Designing a nanobody against an Actinomycetes plasmid stabilization protein

The surface this nanobody covers takes in a helix, the strand that follows it and several nearby loops. The target is a plasmid stabilization protein from Actinomycetes, or possibly one domain of it.

Target sequence: MAERSRHPKKDVERALSRAEANQLKVEQNTNRGHKWGDVGCQDTDHAKKSVWSTPRNPGNHAKDLDKYTDGHKDHGR

Starting binder: QVQLVETGGGLVQAGGSLRLSCAASGSTSSLTFMGWFRQAPGKEREFVATIRVRDDFPYYADSVKGRFTISRDNGKNMVYLQMHSLKPEDTAIYYCAAWSFSSGRGRKLTTYWGQGTQVTVSS

In silico complex, binder last:
């Protein structure tokens, strides 16, 4: 049941919350590093989308996450 | 294991208001989100509003933002959708939904759906 922490970048946190509202799973890594975690849809044959801890452009990273969400949200029917 | 029952649908004139209710029963402690989806004839089911169970944080589709409010009644497993300024394009069957993800590494999603309640907005 471990709940994820908020992402430190506002734009990225918004995109992660949007993914969850569209029935995608957000997983936070427990390790330090460049990768904060992943977003994944219900279809395990589909690749997850990486979420970076300190993306060079948080706004563009958030847009990429929104694109992933839009492309995968219908898998929950 | 979870049952959802919607009430509050009906016929209303454009500009009017309705409040939808969803009662959840059964094994509800594992649910992480609850919300509302809708499906108009000939269209795909679409997201309307979702509330995160942990802290009641709401999320809205752009098409309803500012007009609809989702809320929850703590301890009663009730979710509400207050709809204002209704438009004919809001006409649809509205479904209550609730879901949880499997613990751990899995991406399995268990989603429960109600049977739906009809909302019809006449001009």
């Amino acid at each position: 049941m471990a709940e994820r922490s908020r992402h430190p970048k506002k734009d990225v946190e918004r995109a992660l919350s949007r993914a969850e509202a569209n029935q995608l799973k957000v997983e936070q890594n427990t390790n330090r590093g460049h990768k904060w975690g992943d977003v994944g849809c219900q279809d395990t044959d589909h690749a997850k989308k990486s979420v970076w801890s300190t993306p060079r452009n948080p706004g563009n990273h958030a847009k990429d996450l929104d694109k992933y969400t839009d492309g995968h949200k219908d898998h929950g029917r | 294991q979870v049952q959802l029952v919607e009430t509050g649908g009906g016929l209303v004139q454009a500009g009017g208001s309705l409040r939808l209710s969803c009662a959840a029963s059964g094994s509800t402690s594992s649910l992480t989100f609850m919300g509302w989806f809708r499906q108009a004839p000939g269209k795909e089911r679409e997201f309307v509003a979702t509330i995160r169970v942990r802290d009641d944080f709401p999320y809205y589709a752009d098409s309803v933002k500012g007009r609809f409010t989702i809320s929850r009644d703590n301890g009663k497993n009730m979710v509400y959708l207050q709809m204002h300024s209704l438009k004919p394009e809001d006409t649809a069957i509205y479904y209550c939904a609730a879901w949880s993800f499997s613990s751990g590494r899995g991406r399995k999603l268990t989603t429960y759906w109600g049977q739906g309640t009809q909302v019809t907005v006449s001009s």

All structures and binding effects here come from computation, not experiment. Residues are numbered sequentially along each chain, not by an antibody scheme, and belong to the binder unless marked as the target's. Each mutant is compared with the parent sequence, the best design up to that point.

1. Problem: Do tyrosine in place of Trp99, tyrosine in place of Phe101, glycine in place of Arg107 and arginine in place of Leu109 together hurt or help binding? Solution: They are predicted to hurt. Neither the parent sequence nor this CDR3 mutant settles into a reliable pose, so contacts cannot explain the result. The mutations are dropped.

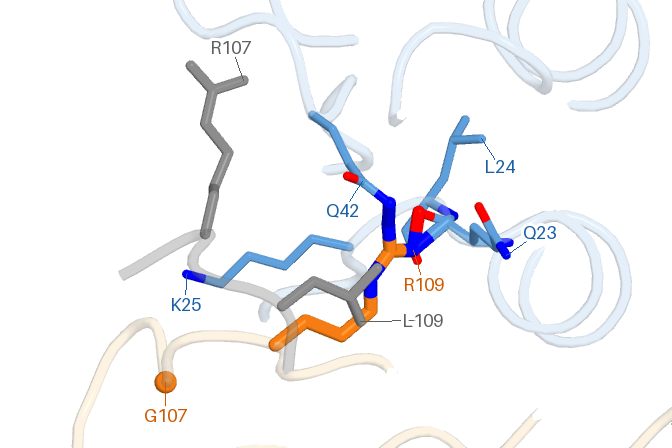
Glycine in place of Arg107 and arginine in place of Leu109 near target Gln23, Leu24, Lys25 and Gln42, with old side chains gray, new ones orange and target residues blue. Only one of the repeated predictions is pictured each time, with dashes for its possible hydrogen bonds; the text counts only contacts that most of the models share.

2. Problem: Do isoleucine in place of Thr28, asparagine in place of Thr32, alanine in place of Val53 and isoleucine in place of Phe57 tend to improve or spoil binding? Solution: They seem to do neither in the model. None of these new CDR1 and CDR2 residues keeps a lasting contact with the target. The parent sequence stays.

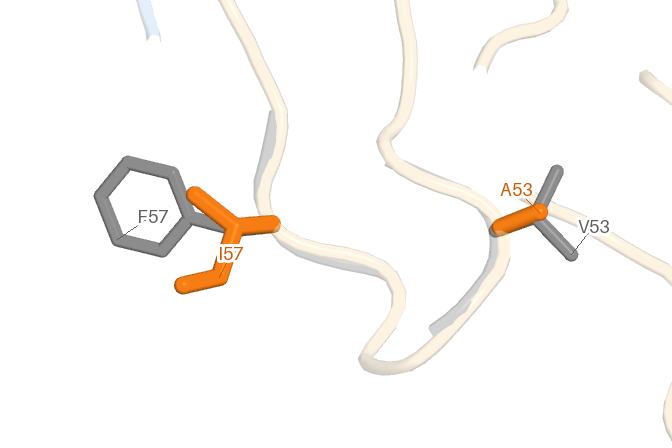
Isoleucine in place of Phe57 and alanine in place of Val53, with no target residue near enough to draw.

3. Problem: How would you rate alanine in place of Phe101 for affinity: positive, negative or null? Solution: Positive, by prediction. A credible pose now appears, with Ala101 of CDR3 resting against Glu20 of the target's helix. The small methyl group probably allows an approach that the ring obstructed. This mutant becomes the parent sequence.

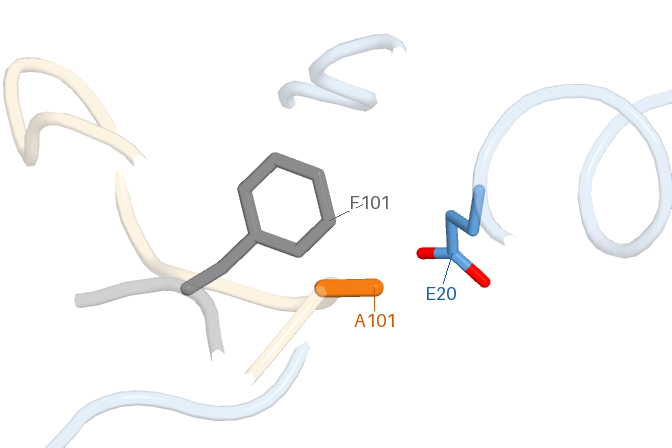
Alanine in place of Phe101 beside target Glu20.

4. Problem: Does phenylalanine in place of Trp99 hurt or help binding? Solution: It is predicted to hurt badly. Trp99 hydrogen-bonds to the backbone of target Glu20 and lies against target Ala21 and Gln23, whereas the mutant has no dependable pose. Phenylalanine is smaller and lacks the indole NH, which may matter in this version of CDR3. The mutation is rejected.

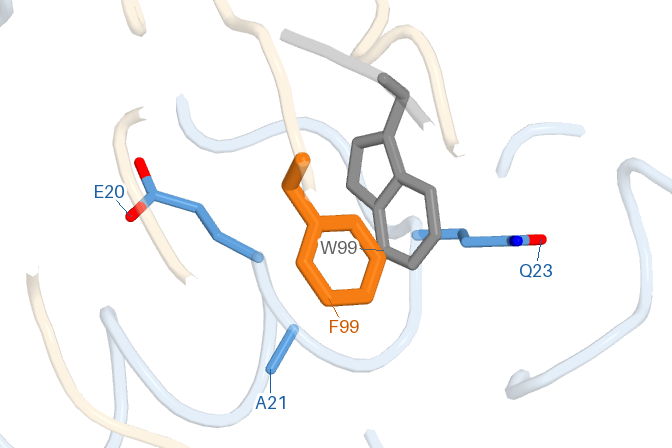
Phenylalanine in place of Trp99, with target Glu20, Ala21 and Gln23.

5. Problem: Do arginine in place of Phe33, histidine in place of Ala101, aspartate in place of Arg105 and threonine in place of Lys108 improve or spoil binding? Solution: They spoil modelled binding severely and are discarded. In the parent sequence, Phe33 covers target Glu20 and Ala21, Ala101 meets target Glu20, and Arg105 and Lys108 only graze the target. The mutant's pose is uncertain. Charge or bulk against the helix may be responsible, but no mutation is isolated.

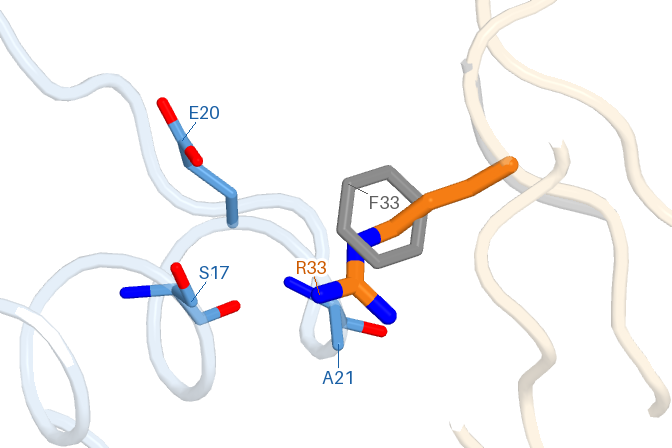
Arginine in place of Phe33, overlaid on the earlier pose near target Ser17, Glu20 and Ala21.

6. Problem: Are glutamate in place of Ser30, asparagine in place of Arg54, glutamate in place of Tyr59 and asparagine in place of Arg107 positive, negative or null for affinity? Solution: Negative, the prediction says. The set removes the like charge of Arg54 near target Arg6, but also the Tyr59 ring that spans target Ser17, Arg18 and Ala21. No clear pose remains. Losing that ring is one possible cause, and the parent sequence stands.

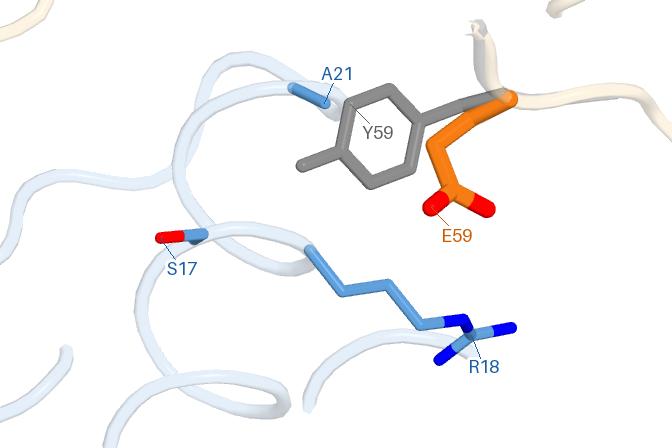
Glutamate in place of Tyr59, overlaid on the earlier pose near target Ser17, Arg18 and Ala21.

7. Problem: Does isoleucine in place of Phe33 hurt or help binding? Solution: Neither, as computed. Isoleucine keeps the contact with target Glu20 but loses target Ala21, and the binder shifts. Phe47 now meets target Ala21, while Thr50 and Arg52 lose hydrogen bonds to the helix. Another hydrophobic side chain appears tolerable here, but Phe33 stays.

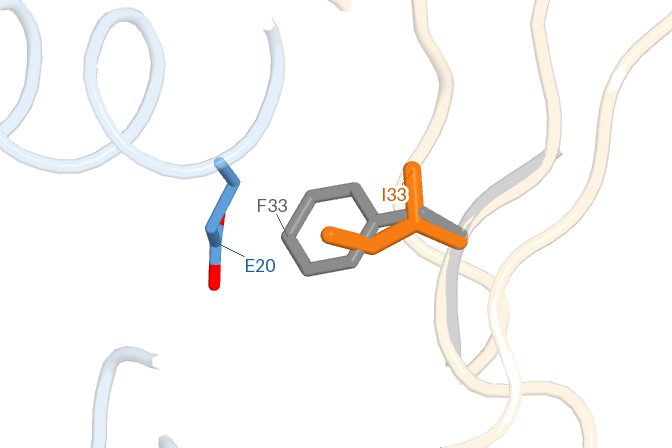
Isoleucine in place of Phe33 beside target Glu20.

8. Problem: Do isoleucine in place of Thr28, asparagine in place of Thr32, phenylalanine in place of Trp99 and leucine in place of Gly104 improve or spoil binding? Solution: They improve predicted binding, and all are carried forward. Gly104 made a backbone hydrogen bond to target Lys25; Leu104 instead pairs with the backbone of target Ala2 and nestles against target Ala2 and Gln28. Ala101 gains a backbone bond to target Val26. Phe99 retains only target Gln23, and positions 28 and 32 make no steady contact. Phenylalanine at 99 was harmful alone, so the rearranged loop may compensate, though no single mutation can take the credit.

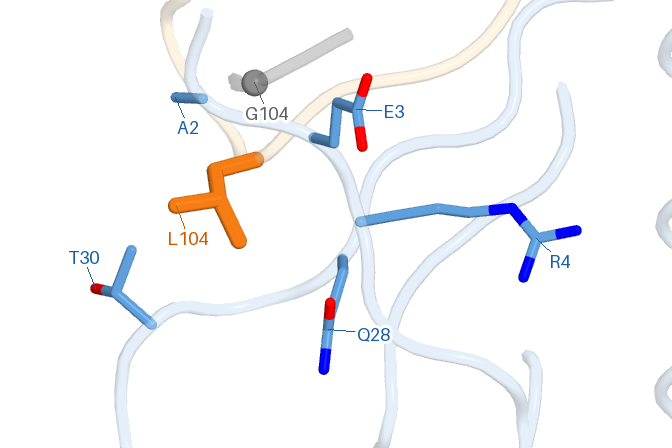
Leucine in place of Gly104, with target Ala2, Arg4 and Gln28.

9. Problem: Is glutamine in place of Phe99 positive, negative or null for affinity? Solution: Strongly negative, by prediction. Phe99 sits against target Gln23, while the mutant cannot be placed with confidence. A flexible polar chain is probably a poor substitute for a broad aromatic face. Phe99 is kept.

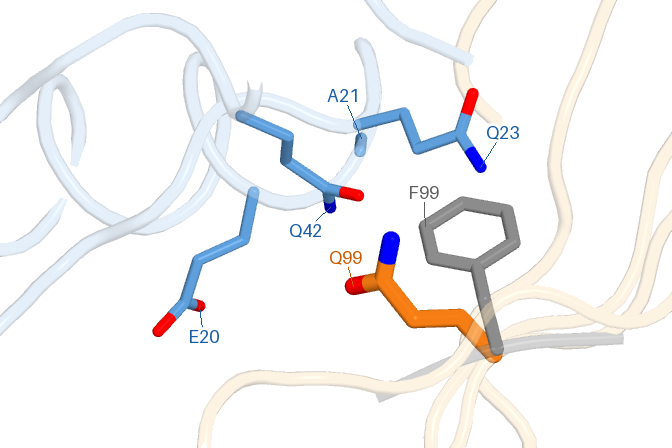
Glutamine in place of Phe99, overlaid on the earlier pose near target Glu20, Ala21, Gln23 and Gln42.

10. Problem: Does arginine in place of Ser100 hurt or help binding? Solution: It is predicted to help greatly. Serine has no steady partner, whereas arginine just reaches target Met1 and Glu3, and framework Trp113 gains a hydrogen bond to the backbone of target Arg77. Attraction to the glutamate may contribute, though such light contacts hardly explain so large a gain. This mutant is the new parent sequence.

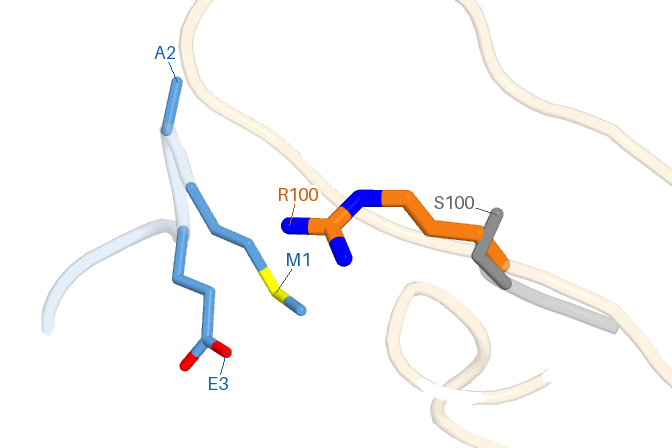
Arginine in place of Ser100, with target Met1, Ala2 and Glu3.

11. Problem: Does arginine in place of Ser103 tend to improve or spoil binding? Solution: It spoils computed binding considerably. Ser103 pairs its backbone with target Val26 and Gln28, but arginine merely brushes target Ala2 and Glu27. Ser102 and Leu104 lose contacts too, suggesting that the long side chain pries the loop off the strand. Ser103 stays.

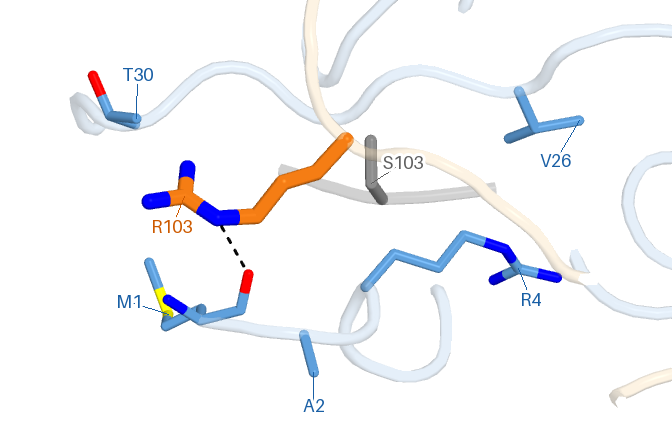
Arginine in place of Ser103, with target Ala2, Arg4 and Val26.

12. Problem: How do tryptophan in place of Phe99, serine in place of Arg100, phenylalanine in place of Ala101 and glycine in place of Leu104 rate for affinity? Solution: Strongly negative in the model. With the starting CDR3 restored, the binder shifts. Trp99 still meets target Gln23, but position 101 trades its backbone bond with target Val26 for contacts with target Gln23, Leu24 and Lys25. Positions 100 and 104 let go of the target's N-terminus. The losses probably add up, and the set is rejected.

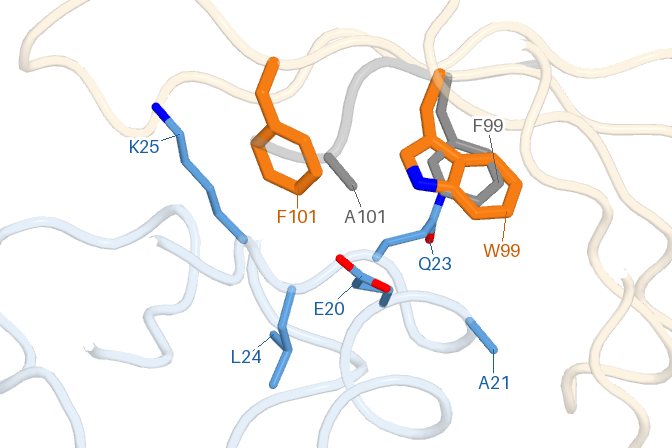
Phenylalanine in place of Ala101 and tryptophan in place of Phe99, with target Glu20, Gln23, Leu24 and Lys25.

13. Problem: Do lysine in place of Ser29, aspartate in place of Phe33, tyrosine in place of Phe99 and tyrosine in place of Leu109 hurt or help binding? Solution: They are expected to hurt badly. Phe33, Phe99 and Leu109 all lie against the target, and the mutant has no trustworthy pose. Aspartate near target Glu20 could be repelled, although the causes cannot be separated. The parent sequence is retained.

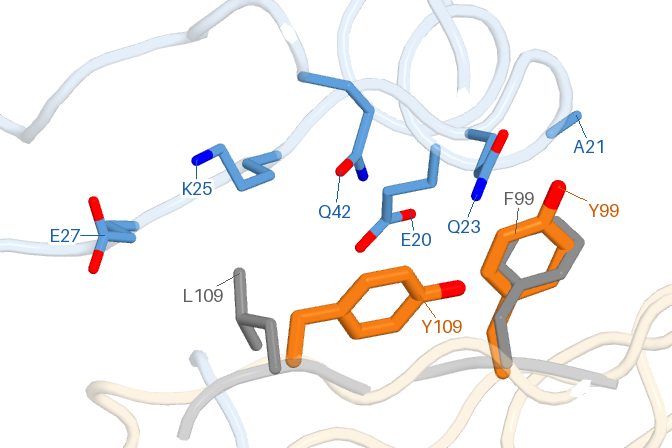
Tyrosine in place of both Leu109 and Phe99, overlaid on the earlier pose near target Gln23, Lys25 and Glu27.

14. Problem: Does valine in place of Arg52 improve or spoil binding? Solution: It spoils predicted binding severely. Arg52 of CDR2 hydrogen-bonds to target Ser17, which short, nonpolar valine cannot do. The distant bond from Trp113 to target Arg77 also vanishes, so the arginine may steady the whole pose. It is kept.

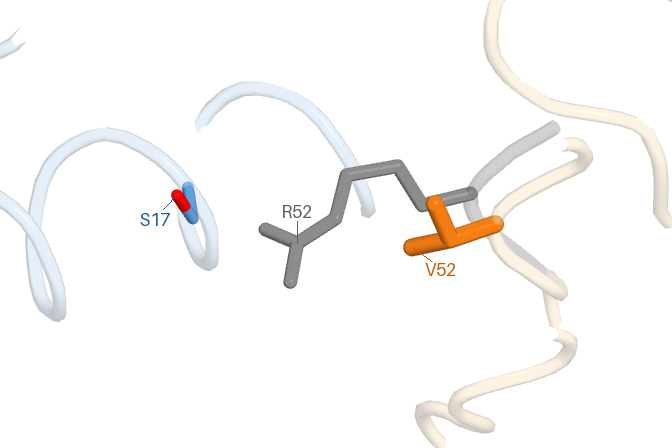
Valine in place of Arg52, with target Ser17.

15. Problem: Is glutamine in place of Leu109 positive, negative or null for affinity? Solution: Strongly negative, as computed. Both residues lie against target Lys25, so the contacts do not explain the drop. Leucine may better suit the hydrocarbon stem of that lysine, and it remains.

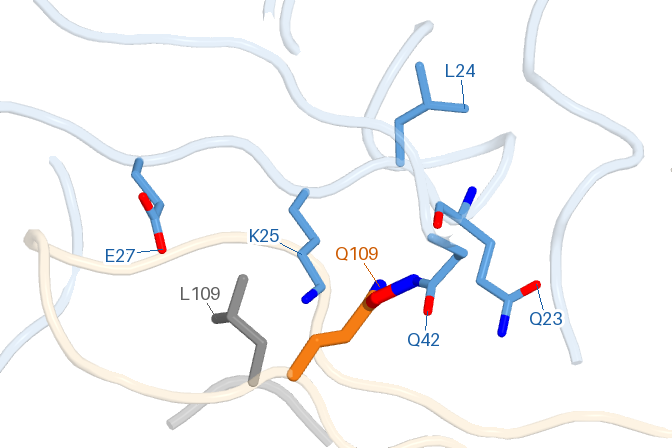
Glutamine in place of Leu109, with target Gln23, Lys25 and Glu27.

16. Problem: Does glutamine in place of Arg105 hurt or help binding? Solution: It is predicted to hurt. The backbone bond to target Gln28 survives, but the salt bridges to target Glu27 and Asp38 and the hydrogen bond to target Asn29 disappear. These evidently outweigh any repulsion from nearby target Lys48. Arg105 stays.

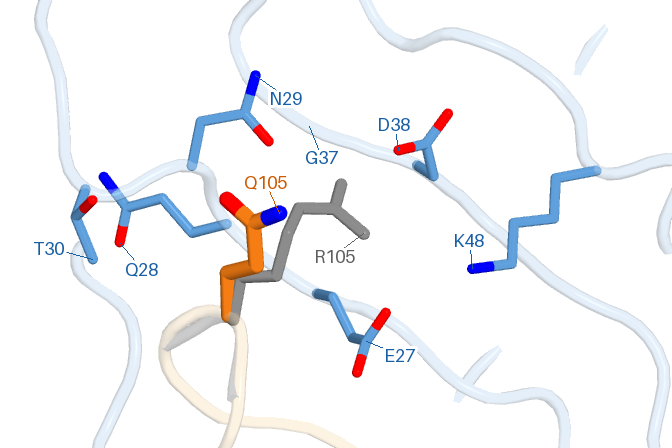
Glutamine in place of Arg105, with target Glu27, Gln28, Asn29, Asp38 and Lys48.

17. Problem: Does asparagine in place of Gly106 improve or spoil binding? Solution: It spoils modelled binding greatly. Gly106 only skims target Glu27, yet the mutant has no settled pose. The loop may need glycine's flexibility or lack of bulk here. The mutation is dropped.

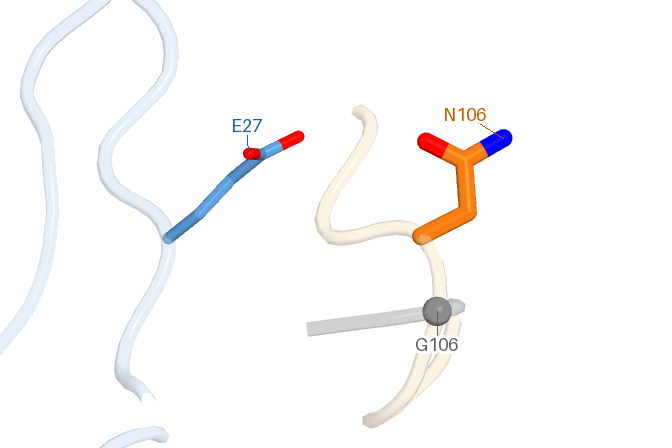
Asparagine in place of Gly106, with target Glu27.

The best design is mutant 10, predicted to bind far better than the start and with a confidently modelled interface. It has isoleucine in place of Thr28, asparagine in place of Thr32, phenylalanine in place of Trp99, arginine in place of Ser100, alanine in place of Phe101 and leucine in place of Gly104.

Final binder: QVQLVETGGGLVQAGGSLRLSCAASGSISSLNFMGWFRQAPGKEREFVATIRVRDDFPYYADSVKGRFTISRDNGKNMVYLQMHSLKPEDTAIYYCAAFRASSLRGRKLTTYWGQGTQVTVSS

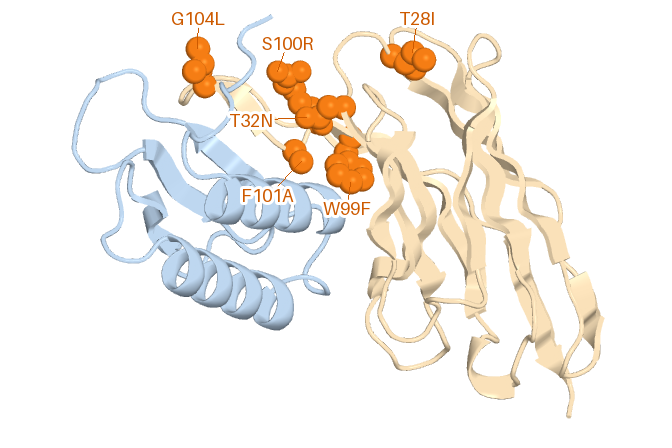
The final complex, with the target pale blue, the binder pale orange and side chains that differ from the start as orange spheres.

For this target, the predictions favor a CDR3 that pairs its backbone with the strand at target Val26 and Gln28, using small residues at 101 and 103 and glycine at 106. They favor arginine at 105 for target Glu27 and Asp38, and arginine at 100 near the target's N-terminus, where Leu104 also sits. Over the helix, they favor a hydrophobic residue at 33 and Arg52 reaching target Ser17, with Tyr59 alongside. An aromatic ring at 99 suits target Gln23, and leucine at 109 suits target Lys25. They argue against bulk at 101 or 103, glutamine at 99 or 109, and giving up the arginine at 52 or 105.